# Swaps in a minibinder against a CPCC family protein

Our target is a CPCC family cysteine-rich protein from Bacillales.

Target sequence: MQREKCPCCGFPTLDERGGYDICELCNWEDDGQDDLYADEVWGGPNGDYSLTEARRNFNKHLIMYRDNINILSQTDKKLKPKRS

Starting binder: SKEEEEELRKYFKRMGKEMARKLLSMSEKEREAGVEEFHNKILELMELGLPAGIIIILMVMEEIMEEKGEDDLMFSVIKAVGSARREYVKRKAQ

Backbone model:
């Protein structure tokens, strides 16, 4: 089975591009953002992270987030609905 | 210096390539144990907290990704990196 490369980490972790799959390696949720718009913050499932920043963070500590110590907390935020 | 930093980066990339080639050279029977050993090495590198460890891990993954016909090994290595990172974070949270 061929998998698509995640735009953040570059590894084959997605079933398809733009399907809102969560990359199991870097935790980026693929909203279809790519190189053309990488510097923009789209504000969706990836919060205030641009793709450019997420890539930089992954290359520093293997996750899209600014602080690798809070991985479990950040993962929990993605899995929970918005607070009322 | 810029030249010294680039030479160190090349050295760590060479280490990652060597680790990847060891995994790629293993028979199917050997690979389960080899990937488990890689998982433990990843955790060790993360615990050291050195940028060199990240370079090595990424180079291993990139080298395996470029080998044709190795999708199963690539998936196993991706899972090992994720598992080791989650274990590392759990240890730090305690």
């Amino acid at each position: 089975m061929q998998r698509e490369k995640c735009p953040c980490c570059g590894f084959p972790t997605l079933d398809e591009r733009g399907g809102y799959d969560i990359c199991e390696l870097c935790n980026w949720e693929d909203d279809g953002q790519d190189d053309l718009y990488a510097d923009e913050v789209w504000g969706g499932p990836n919060g205030d992270y641009s793709l450019t920043e997420a890539r930089r963070n992954f290359n520093k500590h293997l996750i899209m987030y600014r602080d690798n110590i809070n991985i479990l907390s950040q993962t929990d935020k993605k899995l929970k609905p918005k607070r009322s | 210096s810029k030249e010294e930093e680039e030479e160190l980066r090349k050295y760590f990339k060479r280490m990652g390539k060597e680790m990847a080639r060891k995994l790629l050279s293993m028979s199917e029977k050997e690979r389960e144990a080899g990937v488990e050993e890689f998982h433990n090495k990843i955790l060790e590198l993360m615990e050291l907290g050195l940028p060199a460890g990240i370079i090595i891990i990424l180079m291993v993954m990139e080298e395996i990704m470029e080998e044709k016909g190795e999708d199963d090994l690539m998936f196993s290595v991706i899972k090992a990196v994720g598992s080791a990172r989650r274990e590392y974070v759990k240890r730090k949270a305690q």

Every structure here is a prediction, and every binding outcome is computed from those structures rather than measured.

## R85M

We begin with R85M in binder helix 4, where the arginine hydrogen-bonds to the target backbone at L25 and L62 and rests against L62 and I63. If this swap goes ahead, the parent sequence, our best design so far, is predicted to be roughly matched as a binder. Methionine cannot donate those hydrogen bonds and touches only target L62, so the bonds appear dispensable. We keep R85.

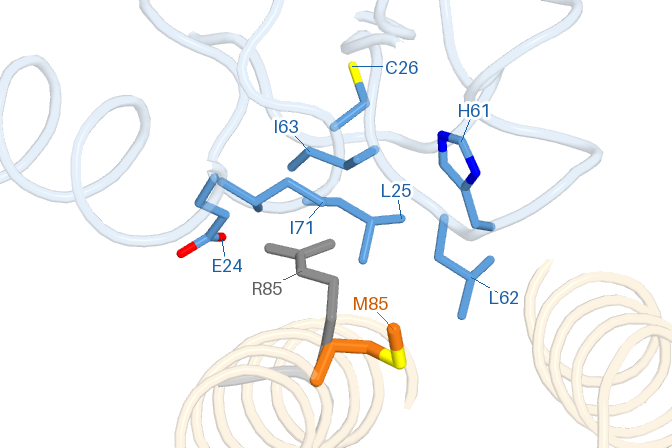
R85M, with the old side chain in gray, the new one in orange, and target residues including L25, L62 and I63 in blue. The close-ups each come from a single predicted structure, whose polar contacts are dashed; some don't hold up in repeat predictions, and the text doesn't count them.

## E62P and M65Q

In helix 3, binder E62 touches target F11, and M65 touches F11 and P12. Swapping in E62P and M65Q likely disfavors complex formation, by a large predicted margin. Neither new residue holds a lasting contact, and the binder shifts, losing contacts with target F58, N59 and K60. Proline may distort the helix, though we cannot separate that from the loss of methionine.

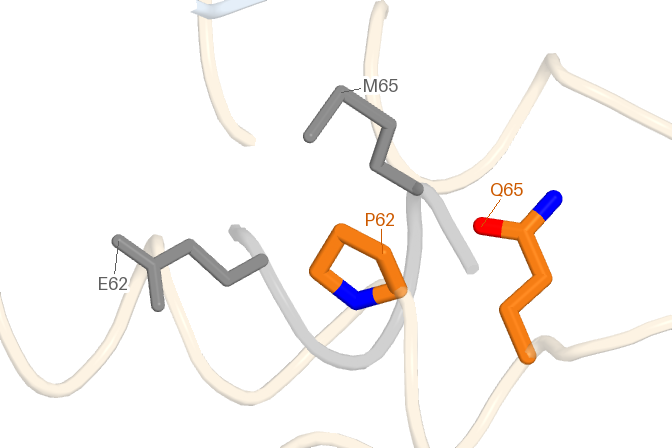
E62P and M65Q, with the old binder superimposed on the new pose.

## I54N and I78T

Binder I54 lies against target K60 and L62, and I78 against P12, T13 and E24. Grafting I54N and I78T onto the parent sequence greatly loosens its predicted grip. N54 keeps target L62 and hydrogen-bonds to the K60 backbone, while T78 lets go of P12. Perhaps a hydrogen bond cannot repay the hydrophobic surface lost across both positions.

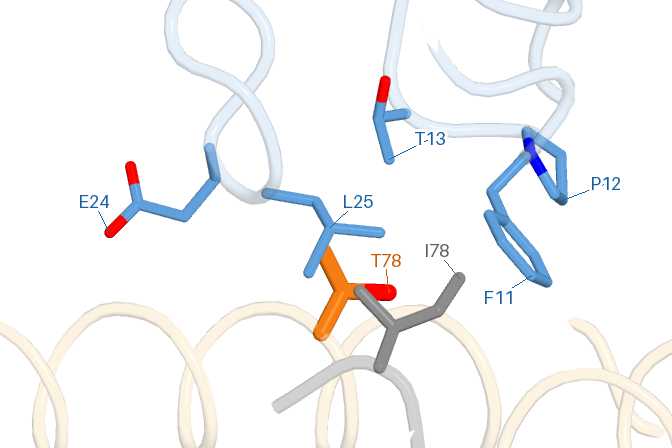
I78T beside target F11, P12, T13, E24 and L25.

## K17E

This step reverses a charge in helix 1, where binder K17 has no lasting contact with the target. K17E is predicted to be favorable for binding, and it joins the parent sequence.

E17 makes no lasting contact either, but the pose changes. Binder P51 now meets target L62, and I55 meets F58 and N59. Meanwhile, binder I54, I57 and L58 part from target K60, L62 and F58, respectively. Long-range electrostatics could be involved, but the contacts do not explain the move.

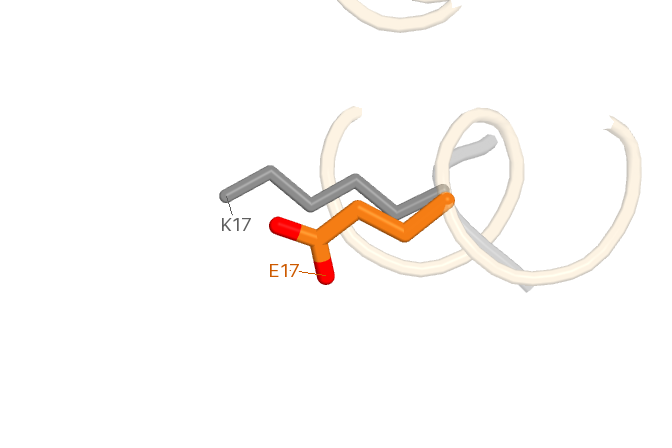
K17E, with the old binder overlaid on the new pose.

## L58F

In this pose, binder L58 in helix 3 sits against target F11 and L25. The L58F variant is predicted to bind far worse. The ring reaches the same partners, but binder P51 loses target L62. One reading is that the site suits leucine's size, and a bulkier residue nudges the helix out of place.

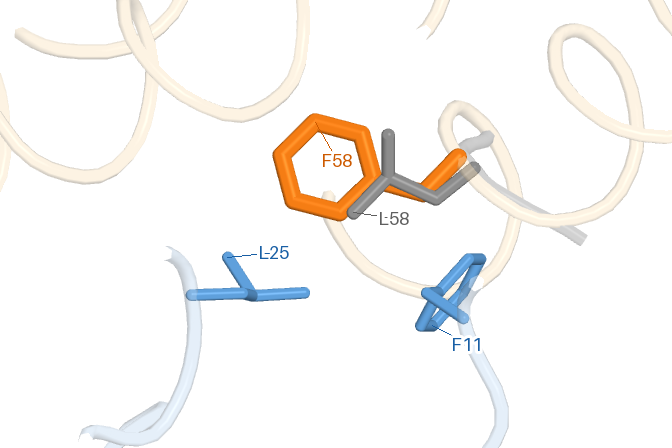
L58F with target F11 and L25.

## I54L and E62L

Staying in helix 3, binder I54 touches target L62, and E62 touches F11 and P12. Per the model, binding after I54L and E62L moves sharply downward. The leucine at 54 keeps its partner, but the one at 62 retains only F11. Binder P51 also loses target L62, and D71 loses M1 and Q2. Shape may matter more than hydrophobicity alone, though either swap could be responsible.

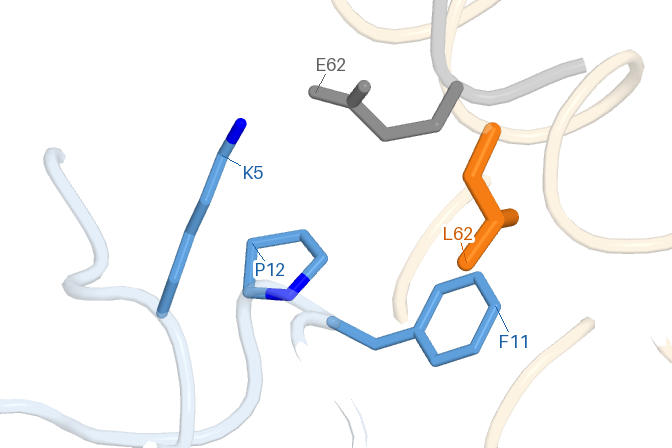
E62L near target K5, F11 and P12.

## L58Y and G82K

Binder L58 contacts target F11 and L25, while G82 in helix 4 just grazes E24 and L25. If L58Y and G82K go ahead, we expect the parent sequence to be much the better binder. Tyrosine keeps leucine's partners, and K82 hydrogen-bonds to the target E24 backbone. However, binder D71 and D72 lose their bonds to target R3, suggesting that the added bulk disturbs the fit elsewhere.

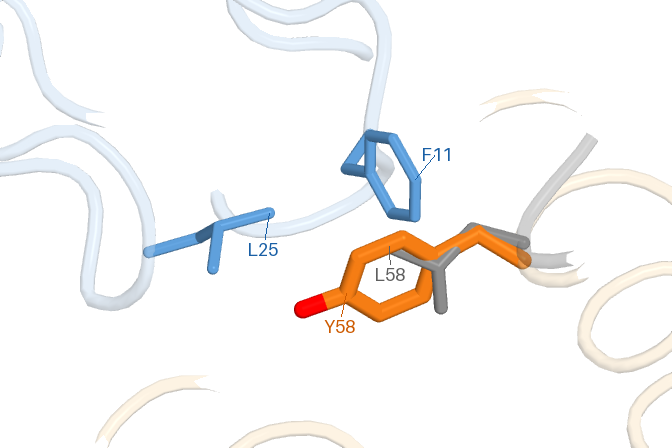
L58Y alongside target F11 and L25.

## K90R

Near the end of helix 4, binder K90 leans on target L72. K90R likely leaves complex formation about unaffected, according to the prediction. Arginine preserves the charge but only brushes L72, so that contact probably contributes little. The parent sequence keeps its lysine.

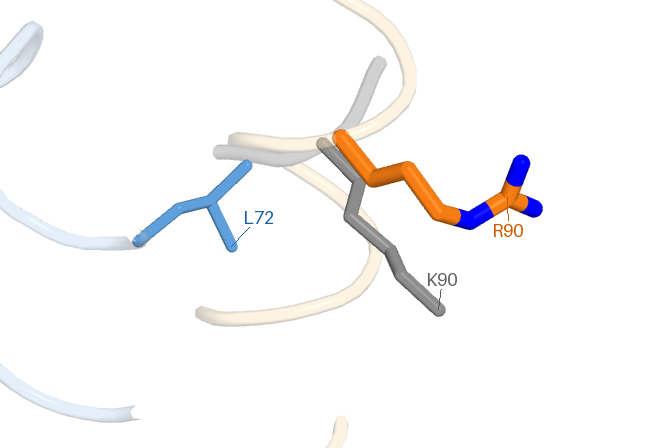
K90R next to target L72.

## L58F and E66S

Now we pair L58F, at the contact with target F11 and L25, with E66S in helix 3, where the glutamate grazes target Q2. Grafting both onto the parent sequence loosens its modelled grip.

The phenylalanine keeps both partners, and S66 has no lasting contact. Binder M46 loses target L62, while R86 gains a hydrogen bond to T75 and a salt bridge with D76. The setback is smaller than with L58F alone, so E66S may soften it indirectly.

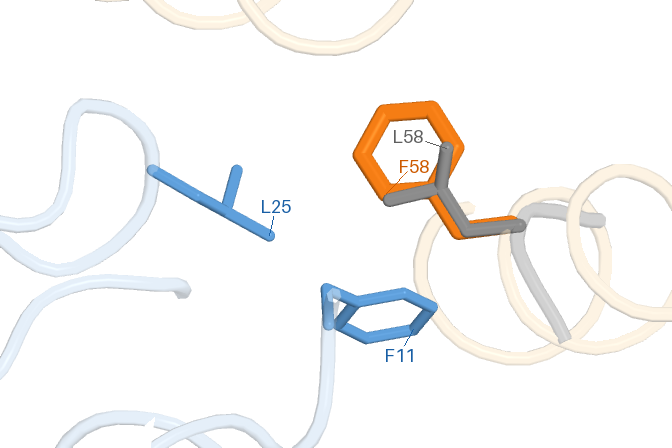
L58F, from the paired swap, with target F11 and L25.

## I54M and F75S

Binder I54 meets target L62, and F75 in helix 4 spans R3, T13 and E24. Together, I54M and F75S are predicted to be strongly unfavorable for binding. Methionine still reaches L62, but serine only skims R3, and binder D71 loses its hydrogen bond there. A new salt bridge from binder E66 to target K5 does not compensate. Losing the broad aromatic surface is a plausible cause, although I54M may contribute.

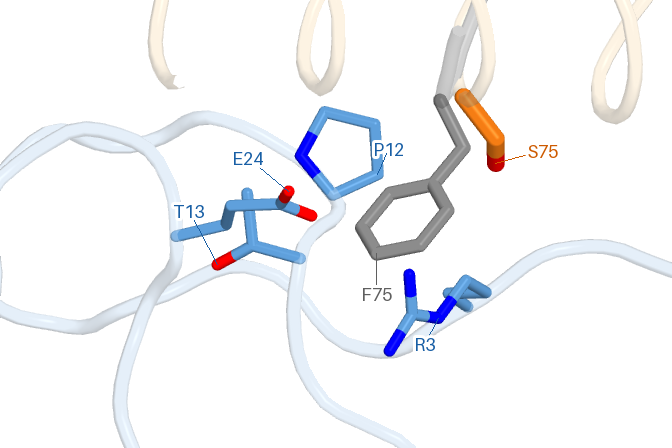
F75S among target R3, P12, T13 and E24.

## I78K

In helix 4, binder I78 nestles against target P12, T13 and L25. The I78K variant is computed to bind far worse. Lysine keeps P12 and T13 and trades L25 for F11, while binder D71 and D72 lose their bonds to target R3. This largely nonpolar patch probably tolerates a charge poorly.

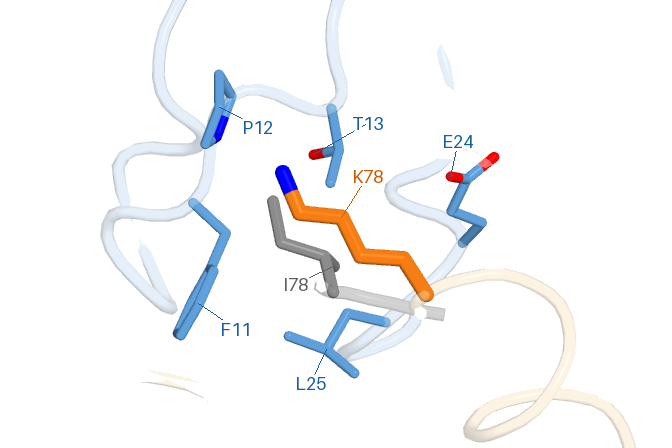
I78K with target F11, P12, T13, E24 and L25.

## P51I and V89L

Binder P51 in helix 3 touches target L62, and V89 in helix 4 touches I71 and L72. Per the model, binding after P51I and V89L moves upward, and both join K17E in the parent sequence.

I51 reaches target H61 as well as L62, and L89 keeps valine's partners. Binder I78 gains target E24 and R86 forms a salt bridge with D76, though M46 loses L62. Larger aliphatic side chains may fill these sites better, but we cannot credit either swap alone.

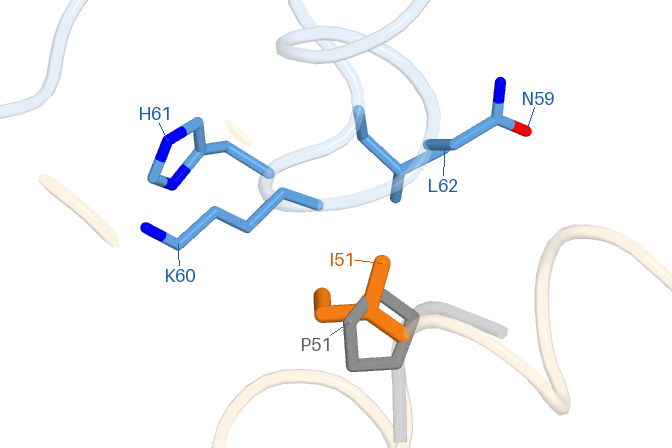
P51I beside target N59, K60, H61 and L62.

## E62Y and F75I

Binder E62 lies along target F11 and P12, and F75 covers R3, T13 and E24. If E62Y and F75I go ahead, the parent sequence is predicted to remain the better binder. Tyrosine adds target K5, but isoleucine keeps only R3, and binder D71 loses its hold on M1, Q2 and R3. Again the ring at 75 may be missed, and again a second swap clouds the reading.

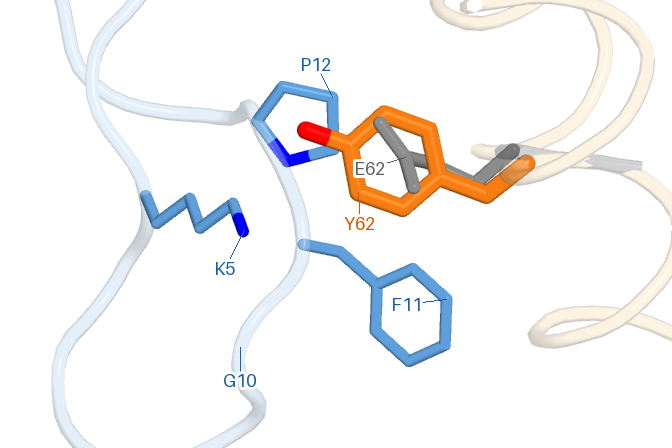
E62Y near target K5, G10, F11 and P12.

## D72Y

Binder D72 in helix 4 forms a salt bridge with target R3. In the prediction, D72Y likely disfavors complex formation. Tyrosine merely brushes target M1, while binder D71 loses Q2 and R3, and F75 loses T13. The charge pair seems to help hold the target's N-terminus in place.

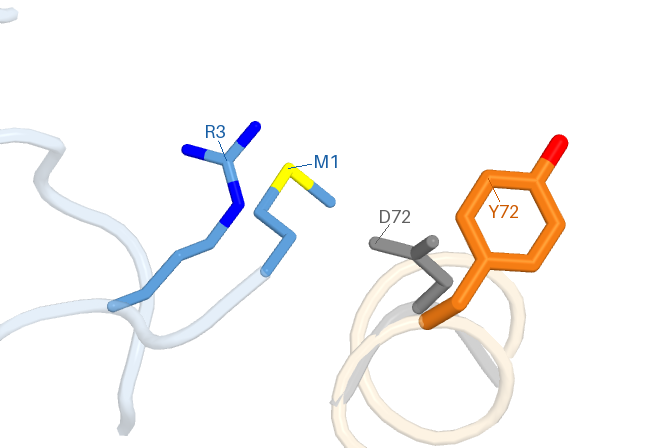
D72Y with target M1 and R3.

## M59F and D71L

Binder M59 in helix 3 touches target F11, while D71 in helix 4 touches M1 and Q2 and makes a backbone hydrogen bond with R3. Grafting M59F and D71L onto the parent sequence loosens its predicted grip. F59 still meets F11, but L71 only grazes P12. The lost N-terminal contacts are a likely reason, though neither swap is tested alone.

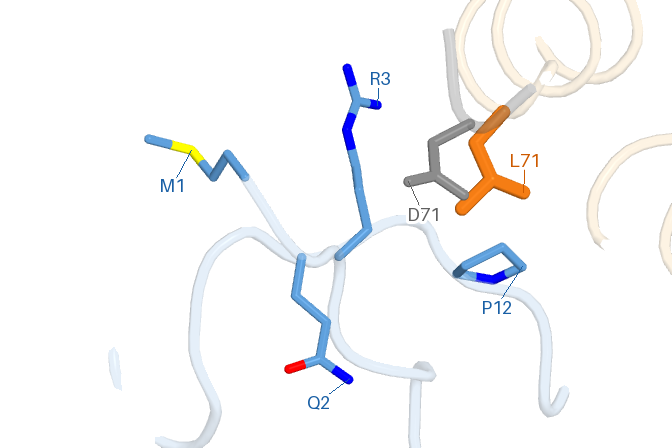
D71L near target M1, Q2, R3 and P12.

## L58W and M59L

Binder L58 and M59 share target F11, and L58 also meets L25. Combining L58W and M59L is predicted to be highly unfavorable for binding. The binder cannot be placed reliably, so we have no new contacts to interpret. Crowding by tryptophan would fit the other aromatic swaps at 58, but that remains an inference.

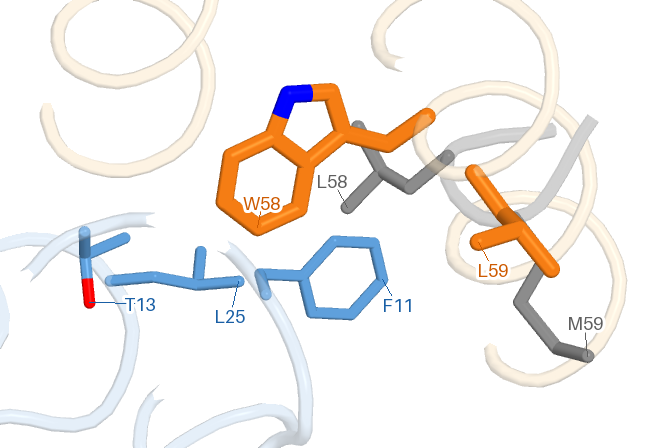
L58W and M59L with target F11, T13 and L25.

## K17E, P51I and V89L together

Our best design carries these three swaps. It is predicted to bind far better than the start, with a confidently modelled interface.

Final binder: SKEEEEELRKYFKRMGEEMARKLLSMSEKEREAGVEEFHNKILELMELGLIAGIIIILMVMEEIMEEKGEDDLMFSVIKAVGSARREYLKRKAQ

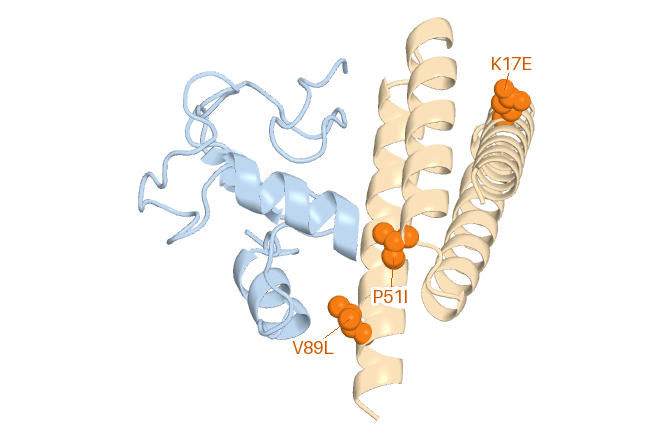
The final complex, with the target in pale blue, the binder in pale orange, and the side chains from K17E, P51I and V89L as orange spheres.

So what does this target want? On binder helix 3, the predictions favor aliphatic side chains: I51, I54 and I55 around target L62, and L58 against F11 and L25, with M59 and E62 also meeting F11. Away from the interface, they prefer glutamate to lysine at binder position 17.

On helix 4, they favor aspartates at 71 and 72 for the target's N-terminus, an aromatic ring at 75, hydrophobic I78 and V81 against target L25, and L89 against target I71 and L72. Binder R86 pairs with target D76, while 85 tolerates methionine and 90 tolerates arginine.

The predictions argue against aromatic bulk at binder position 58, lysine at 78 and loss of the salt bridge at 72. With less certainty, because those swaps come in pairs, they also discourage replacing I54, M59, E62, D71 or F75.